# A nanobody against the RNA methyltransferase RlmB

Our target was RlmB, the 23S rRNA (guanosine(2251)-2'-O)-methyltransferase, from the Cyanobacteriota/Melainabacteria group. The sequence may represent just one domain of the protein.

Target sequence: MFRYRDLSELLELLKAKSEPPFFLLLDGIEDPHNLGAILRTAEAAGVHGVVIRKARQVPVTETVIKVSTGAANFVPIARVPNIAEAIRSLKKEMIKIVGVEIDGKRLYNEADYREAVALVIGSEGKGLSRLVKEQCDEVVRLPMKGKISSLNASVAAGIVLYEVLRQRGQGSP

Starting nanobody, 115 residues: QVQLQESGGGLVQAGGSLRLSCAVSGIISRYYLAYWYRQAPGKQRELVAIIKWAGSTEYADSAKGRFTISRDNTKNTVYLQMDNLKPEDTAVYYCNARLLGSEYWGQGTQVTVSS

Folding the sequences together gives this model.
Amino acid sequence: MFRYRDLSELLELLKAKSEPPFFLLLDGIEDPHNLGAILRTAEAAGVHGVVIRKARQVPVTETVIKVSTGAANFVPIARVPNIAEAIRSLKKEMIKIVGVEIDGKRLYNEADYREAVALVIGSEGKGLSRLVKEQCDEVVRLPMKGKISSLNASVAAGIVLYEVLRQRGQGSP
Amino acid sequence: QVQLQESGGGLVQAGGSLRLSCAVSGIISRYYLAYWYRQAPGKQRELVAIIKWAGSTEYADSAKGRFTISRDNTKNTVYLQMDNLKPEDTAVYYCNARLLGSEYWGQGTQVTVSS
């Protein structure tokens, strides 16, 4: 049966890993299909833990578990009242915080993900909240060549998650 | 049980070099944060250098260009190479390791730099 962890449990599970920390923080994902797809992709990319917000965030429901094809049962998931506080806790462990936003100053593939990293994905409509964005060490963007101004949240997450996987696969981080 | 043991301190003339060692036991993962701090008499403990999760490093301004932190994972030992030492580097040097909310300290090793 699915069970939320707290953030300290996620950190404890990392002590057995032989990789630098790799976290995903979700700041207001509201669509259960997006959450399910994000969790599926996060599990496939080897994310060590996912942190979601309690309020104005879809919880991990049966629909989310189904859409994730069960990945929600394999990736540790913490639910926290405040993403900004979770960021502060991760920063104490020297985990770099990288937000993803349309106005990011760097392209997603120009940031270095080989050290410990947490990616932050904002809500479908509003992106990152102001406080969360301010706490990111950097904010990256995906390049857009067409007329459409944004990507589906789960697709954007997938691209950045697999860039982390790509960089870590090219040698020692 | 995690234990940190510093060695390599001593007396050295200004301009000389020392290499401090910190033997780390009880941490199985090679992915942990390691730090060197120092504390001169009557002063607060100050950060000298950090080696991070994947081996990247950061230095205090007073250490840049003169000190080098490194880690040998086969010996599970953290080093501080100190070159061009100055009398103001005189302090007790402490090794510190941090693993996901747990923090461990060595006993310290004295470095004395004579003019």
């Amino acid at each position: 049966m699915f069970r939320y962890r707290d953030l300290s449990e996620l950190l404890e599970l990392l002590k057995a890993k032989s990789e630098p920390p790799f976290f995903l923080l979700l700041d207001g994902i509201e669509d259960p299909h997006n959450l399910g797809a994000i969790l599926r992709t996060a599990e496939a990319a080897g994310v060590h833990g996912v942190v979601i917000r309690k309020a104005r965030q879809v919880p991990v429901t049966e629909t989310v578990i189904k859409v994730s094809t069960g990945a929600a049962n394999f990736v540790p998931i913490a639910r926290v009242p405040n993403i900004a506080e979770a960021i502060r806790s991760l920063k104490k462990e020297m985990i770099k915080i990288v937000g993803v936003e349309i106005d990011g100053k760097r392209l997603y593939n120009e940031a270095d993900y080989r050290e410990a990293v947490a990616l932050v994905i904002g809500s479908e409509g509003k992106g990152l909240s102001r406080l969360v964005k301010e706490q990111c060490d950097e904010v990256v963007r995906l390049p857009m060549k067409g007329k459409i101004s944004s990507l589906n949240a789960s697709v954007a997450a997938g691209i950045v998650l697999y860039e982390v996987l790509r960089q870590r696969g090219q040698g020692s981080p | 049980q995690v234990q940190l043991q510093e060695s390599g301190g001593g007396l050295v003339q200004a301009g000389g070099s020392l290499r401090l060692s910190c033997a780390v036991s009880g941490i199985i993962s090679r992915y942990y944060l390691a730090y060197w701090y120092r504390q001169a008499p009557g002063k607060q403990r100050e950060l000298v250098a950090i080696i991070k999760w994947a081996g990247s490093t950061e230095y205090a301004d007073s250490a840049k260009g003169r000190f080098t932190i490194s880690r040998d994972n086969t010996k599970n030992t953290v080093y501080l190479q100190m070159d061009n030492l100055k009398p103001e580097d005189t302090a007790v040097y402490y090794c510190n390791a941090r693993l996901l909310g747990s923090e461990y300290w060595g006993q310290g090793t004295q470095v004395t730099v004579s003019s």

The target's site took in a helix bearing Ser8, Leu11, Glu12, Leu14 and Lys15, and the loop after it, from Lys17 to Pro21. Alongside lay helical Lys92 and Glu93, followed by Met94 and Ile95, and another loop from Arg114 to Ala116.

Every structure and verdict here came from a model's prediction, and none from an experiment. A script chose the mutations, and each candidate was compared with the baseline, meaning the best design up to that point. Residues were numbered sequentially along each chain, without an antibody numbering scheme.

## CDR1 and its surroundings

We began with Arg30→Asn in the nanobody's CDR1, where the arginine had no lasting contact with the target. This candidate was expected to be a stronger binder, and it became the baseline. The asparagine made no lasting contact either, so the interface offered no explanation for the gain.

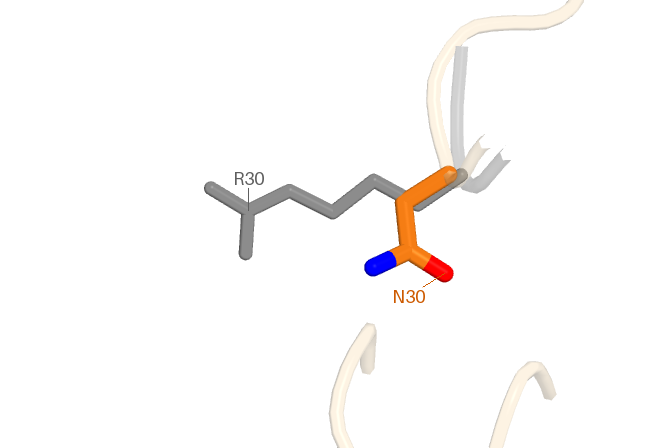
Arg30→Asn, with the old side chain gray and the new one orange; target residues, blue in these close-ups, were too distant to be drawn here. The close-ups each come from a single predicted structure, whose polar contacts are dashed; the text counts only contacts that most of the models share.

Next door came Tyr31→Trp, replacing a ring that lay against the target's Ser18, Glu19 and Pro20. By the model, the candidate was less likely to bind. The tryptophan found no stable partner, and the pose shifted. The nanobody's Tyr32 reached the target's Pro21 and Ala116, and its Lys52 moved from Met94 to Glu115, while its Leu33 left Glu93 and its Ile50 left Met94. The larger ring may have fitted poorly in the tyrosine's place.

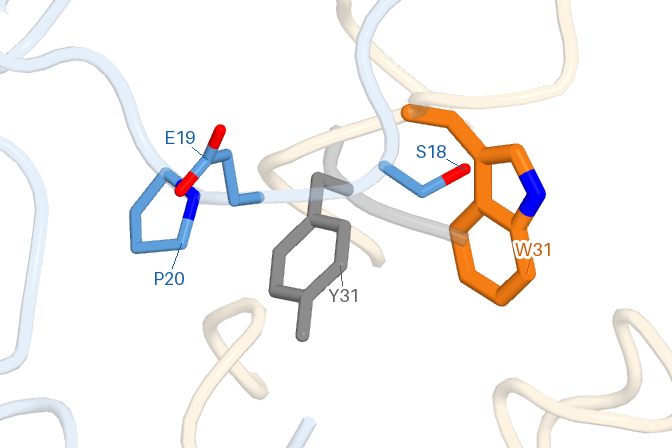
Tyr31→Trp beside the target's Ser18, Glu19 and Pro20.

Ile50→Asp changed a CDR2 residue that rested on the target's Met94. A weaker binder was expected. The aspartate lost that contact, as did the nanobody's Lys52, and its Leu33 and Trp53 lost their holds on the target's Glu93. A short, charged side chain probably made a poor neighbor for a greasy methionine.

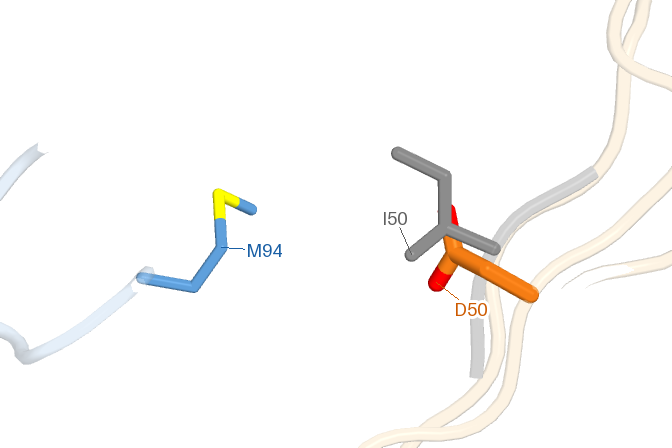
Ile50→Asp and the target's Met94.

Back in CDR1, Leu33→Ala trimmed a side chain that touched the target's Glu93 and Met94. The model rated this candidate far less likely to bind. It could not place the nanobody with any confidence, leaving no contacts to inspect. My inference was that a lone methyl group left too much empty space beside the target's Met94.

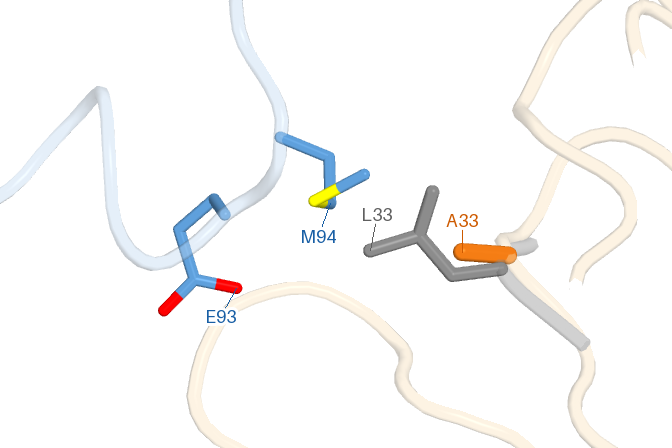
Leu33→Ala near the target's Glu93 and Met94.

With Ser29→Glu, the nanobody exchanged a serine that hydrogen-bonded to the backbone of the target's Lys17. The prediction was for a weaker binder, so the baseline still carried only Arg30→Asn. The glutamate merely grazed the target's Lys15, Lys17 and Ser18. It seemed to have given up the hydrogen bond without gaining a salt bridge to either lysine.

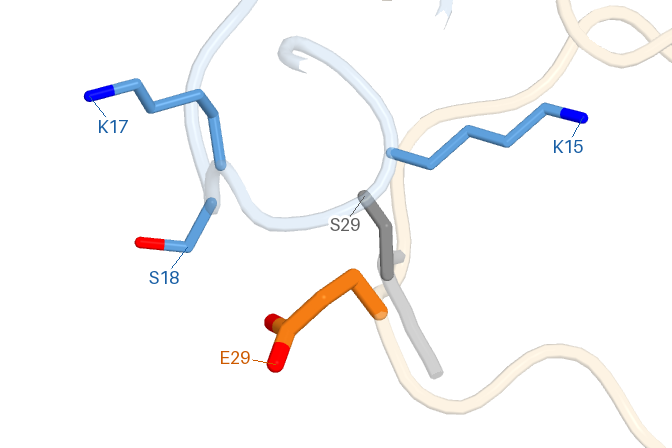
Ser29→Glu with the target's Lys15, Lys17 and Ser18.

## From the target's Met94 to its helices

The next candidate combined Leu33→Pro, Tyr35→Met and Gly101→Gln. The leucine had touched the target's Glu93 and Met94, the tyrosine had only skimmed Met94, and the CDR3 glycine had hydrogen-bonded through its backbone to Glu93. This combination was more likely to bind, by the model, and all three mutations entered the baseline.

Pro33 kept contact with the target's Met94, though not Glu93. The nanobody's Met35 and Trp53 also settled against Met94, while its Lys52 drew away. Gln101 retained the backbone bond and reached the target's helix, hydrogen-bonding to Ser8 and Glu12 and lying against Ser8 and Leu11. Both the nonpolar enclosure and the longer reach could have helped, but this candidate could not separate them.

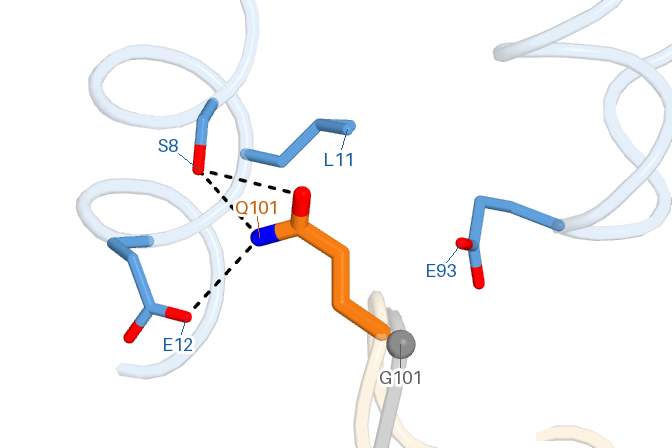
Gly101→Gln among the target's Ser8, Leu11, Glu12 and Glu93.

Then came Arg98→His in CDR3. The arginine formed a salt bridge with the target's Glu93 and a hydrogen bond to the backbone of Lys92. Predicted binding was essentially unchanged, and the baseline kept arginine. Histidine leaned on the target's Glu93 and hydrogen-bonded to it, while the nanobody's Ile50 slipped off Met94. Apparently another polar contact could stand in for the salt bridge.

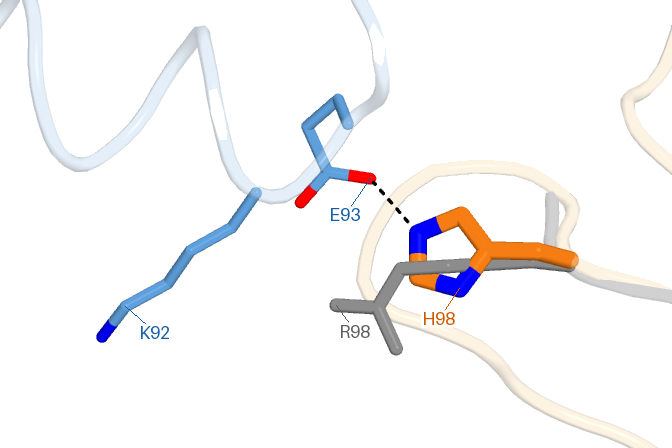
Arg98→His facing the target's Lys92 and Glu93.

Ala54→Tyr, Leu99→Glu and Gln101→Leu arrived together. The CDR2 alanine sat against the target's Glu115 and bonded to it through its backbone, the leucine rested on Lys15, and the glutamine linked Ser8, Leu11, Glu12 and Glu93. The candidate was expected to be a much weaker binder.

Tyr54 kept the hold on Glu115 and added the target's Pro20 and Arg114, and the nanobody's Trp53 gained a bond to the Met94 backbone. But Glu99 only brushed the target's Lys15 and Glu93, and the nanobody's Arg98 lost its salt bridge. Leu101 touched the target's Leu11 and Glu12 and kept its backbone bond, but its side chain could not hydrogen-bond. The CDR3 losses plausibly outweighed the gains, though no single mutation could be blamed.

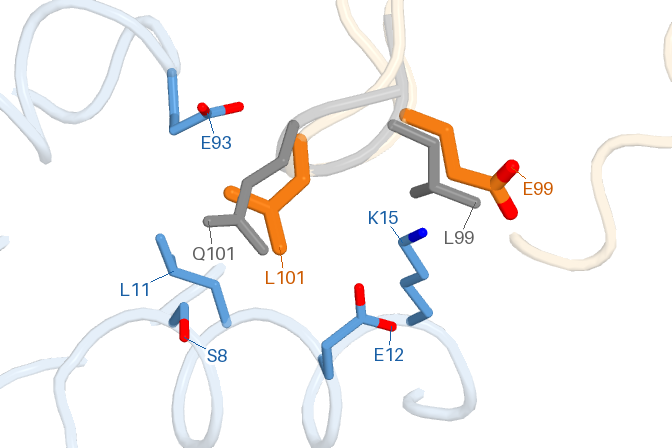
Gln101→Leu and Leu99→Glu with the target's Ser8, Leu11, Glu12, Lys15 and Glu93.

Another trio was Lys52→Arg, Leu99→His and Leu100→Pro. The CDR2 lysine was at the fringe of the target's Met94 and Glu115, Leu99 lay on Lys15, and Leu100 nestled among Leu11, Leu14, Lys15 and Glu93. Binding became far less likely, by the model, and no reliable arrangement of the complex emerged. Proline restricts the backbone and lacks an amide hydrogen, so it may have disrupted CDR3, but the other mutations could also have contributed.

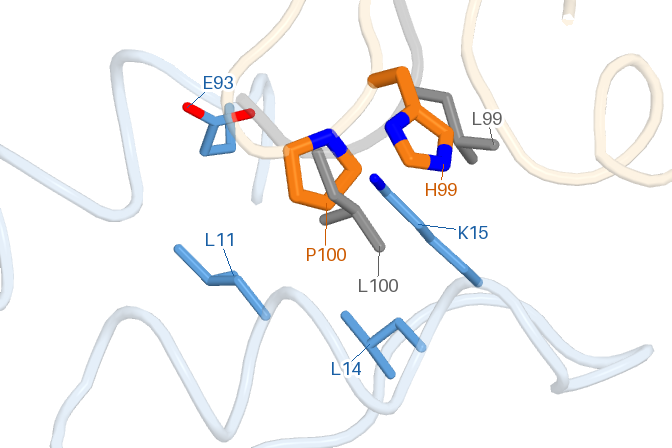
Leu100→Pro and Leu99→His near the target's Leu11, Leu14, Lys15 and Glu93.

Leu99→Phe changed only the CDR3 residue lying on the target's Lys15. This candidate was expected to bind more strongly, and it took over as the baseline. Phenylalanine kept the same partner, while the nanobody's Leu100 stopped pressing against the target's Glu93. A lysine has a long hydrocarbon stem beneath its charge, and a flat ring may have covered that stem better.

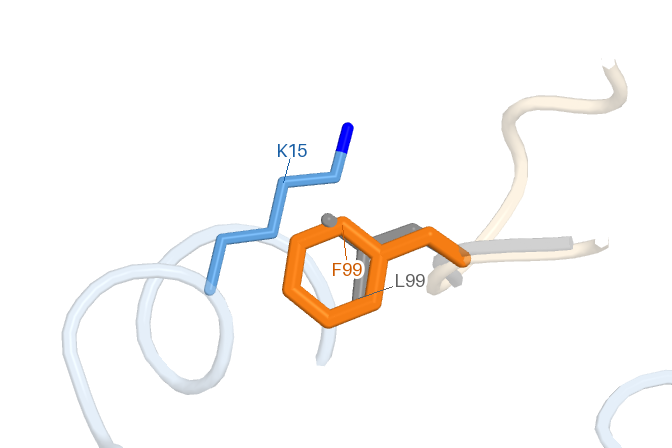
Leu99→Phe against the target's Lys15.

## The target's loops at Pro20 and Glu115

Tyr31→Trp came up again on this newer baseline, where the tyrosine still lay along the target's Ser18, Glu19 and Pro20. The model judged it less likely to bind. This time tryptophan kept those partners and added a hydrogen bond to the target's Ser18 backbone. The contacts did not explain the decline, and an extra bond was evidently no guarantee of improvement.

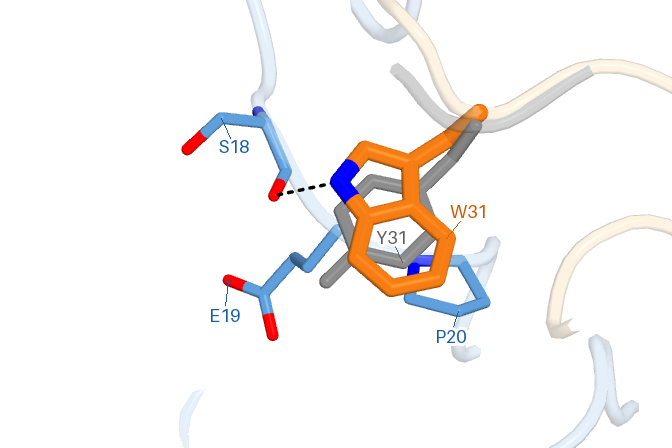
Tyr31→Trp alongside the target's Ser18, Glu19 and Pro20.

In CDR2, Gly55→Leu put a side chain on a residue whose backbone hydrogen-bonded to the target's Glu115. The result was expected to be a weaker binder. The bond survived, and the leucine added no contact. Glycine adopts backbone angles that other residues find costly, so strain in this turn was a possible cause.

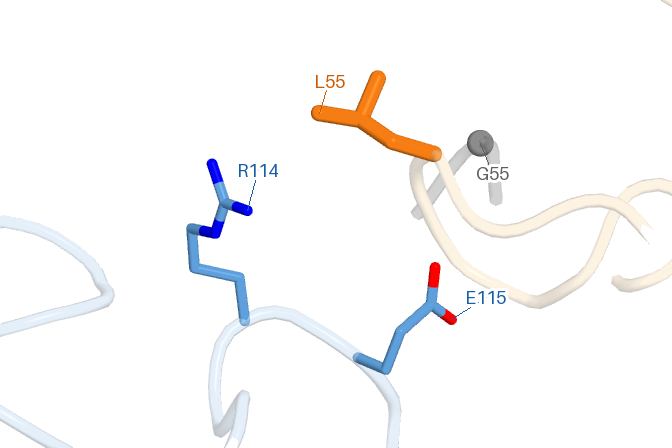
Gly55→Leu near the target's Arg114 and Glu115.

## The face around the target's Leu11 and Lys15

One candidate brought together Ile50→Thr, Phe99→Arg and Leu100→Gln. The isoleucine touched the target's Met94 and the phenylalanine its Lys15. The leucine lay against Leu11, Leu14 and Lys15, with backbone bonds to Lys15 and Glu93. The model made this candidate much less likely to bind.

Thr50 still reached the target's Met94, but Arg99 hardly engaged anything, and Gln100 was left with Glu12 and the backbone bond to Glu93. The nanobody's Ala54 replaced its Trp53 against the target's Pro20, its Arg98 lost the salt bridge, and its Gln101 lost a bond to the Ser8 backbone. Polar side chains probably suited the helix's nonpolar patch poorly, although none of these mutations was tested alone.

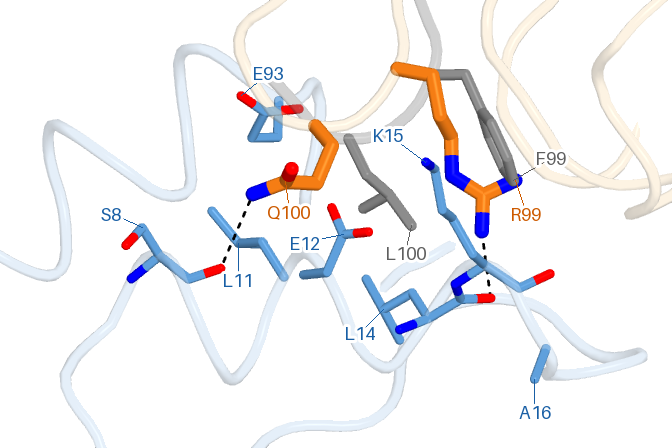
Leu100→Gln and Phe99→Arg with target residues including Leu11, Glu12, Leu14, Lys15 and Glu93.

Leu100→Ile altered the same contact with the target's Leu11, Leu14 and Lys15. The candidate was about as likely to bind as the baseline, by the model, and leucine stayed. Isoleucine kept those neighbors and added Glu12, retaining the backbone bond to Glu93 but not to Lys15. Elsewhere, the nanobody's Met35 left the target's Met94, its Trp53 left Pro20, and its Arg98 salt bridge lapsed. Preserving nonpolar bulk on the helix may have mattered more than those details.

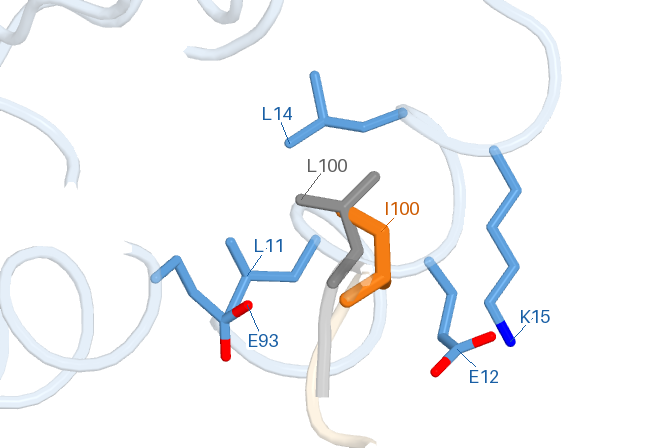
Leu100→Ile among the target's Leu11, Glu12, Leu14, Lys15 and Glu93.

## Side chains of CDR1 and CDR3

Ile28→Ser, Ser29→Gln and Tyr31→Trp reworked CDR1 together. The isoleucine and serine made only glancing contact around the target's Ser18, while the tyrosine covered Ser18, Glu19 and Pro20. Weaker binding was predicted. Ser28 had no regular partner, Gln29 hydrogen-bonded to the target's Lys15 backbone, and Trp31 lay along Lys17, Ser18 and Glu19, away from Pro20. The tryptophan was a reasonable suspect, given its earlier showings, but its share was uncertain.

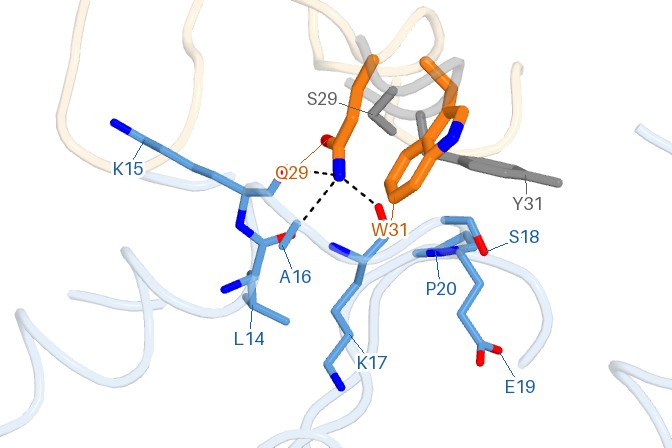
Tyr31→Trp and Ser29→Gln beside the target's stretch from Leu14 to Pro20.

Gln101→Ser shortened the CDR3 side chain that reached the target's Ser8, Leu11 and Glu12. By the model, this candidate was less likely to bind. Serine bonded only to the target's Glu93, through both backbone and side chain. The nanobody also lost Trp53's contact with Pro20, Arg98's salt bridge and Ser102's bond to Lys15. Polarity alone seemed insufficient without the length to reach the helix.

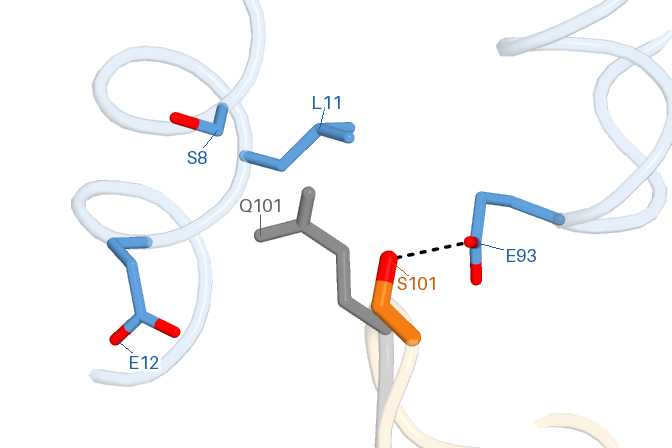
Gln101→Ser with the target's Ser8, Leu11, Glu12 and Glu93.

Pro33→Ile replaced the CDR1 ring that sat against the target's Met94. A far weaker binder was expected. Isoleucine still touched Met94, but the nanobody's Trp53 lost the target's Pro20, and its Leu100 lost the backbone bond to Glu93. Since leucine had been workable here and alanine had fared badly on an earlier baseline, shape seemed to matter as well as size. Isoleucine's branch next to the backbone may have disturbed the neighboring loops.

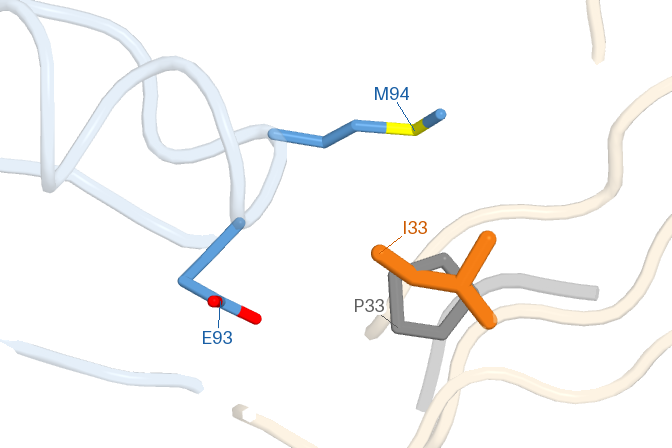
Pro33→Ile near the target's Glu93 and Met94.

Tyr31→Asn put a small polar group in place of the ring on the target's Ser18, Glu19 and Pro20. The model considered this candidate less likely to bind. Asparagine hydrogen-bonded to the target's Ser18 backbone but gave up the broad contact, and the nanobody's Trp53 also left Pro20. With both larger and smaller replacements disfavored, tyrosine appeared to fit this loop best among the residues tried.

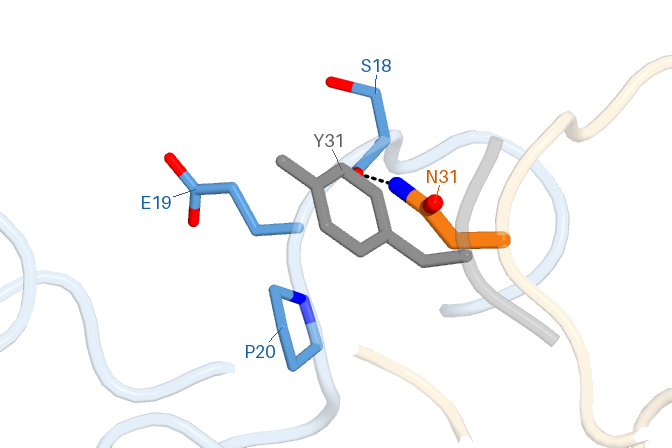
Tyr31→Asn by the target's Ser18, Glu19 and Pro20.

## The interface as a whole

The best design was the baseline established by Leu99→Phe, which also carried Arg30→Asn, Leu33→Pro, Tyr35→Met and Gly101→Gln. It was expected to be a far stronger binder than the starting nanobody, and the model was confident in its interface.

Final sequence: QVQLQESGGGLVQAGGSLRLSCAVSGIISNYYPAMWYRQAPGKQRELVAIIKWAGSTEYADSAKGRFTISRDNTKNTVYLQMDNLKPEDTAVYYCNARFLQSEYWGQGTQVTVSS

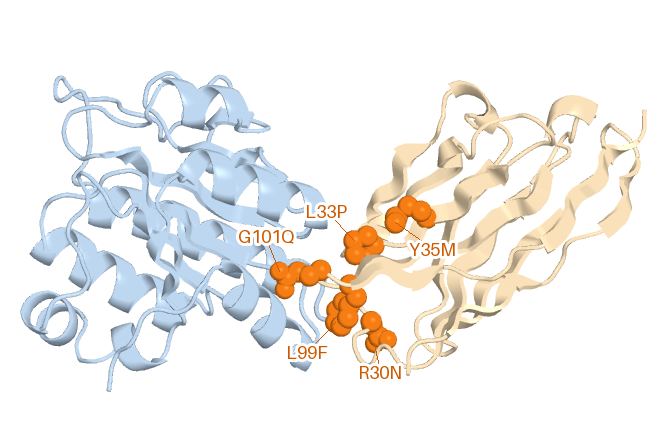
The whole final complex, with the target pale blue, the nanobody pale orange and side chains that differ from the start shown as orange spheres.

So what did this target want? Around its Met94, the predictions favored a nonpolar enclosure made of the nanobody's Pro33, Met35, Ile50 and Trp53. Along its helix, they favored an aromatic ring at nanobody position 99, leucine or isoleucine at 100, and the long, hydrogen-bonding glutamine at 101. The target's Glu93 accepted either arginine or histidine at nanobody position 98, and its Ser18 to Pro20 loop was best matched by the nanobody's Tyr31. Its Glu115 was held by the CDR2 backbone from Trp53 to Ser56, with glycine preferred at 55. Asparagine was favored over arginine at nanobody position 30, for reasons the contacts did not reveal.

The predictions argued against alanine or isoleucine at nanobody position 33, aspartate at 50, glutamate at 29, tryptophan or asparagine at 31, leucine at 55 and serine at 101. Charged or polar residues at 99 and 100, and proline at 100, also looked unfavorable, though they appeared only in combinations. Overall, the model favored well-fitted nonpolar side chains on the target's exposed hydrocarbon surfaces, with polar groups long enough to reach the partners around them.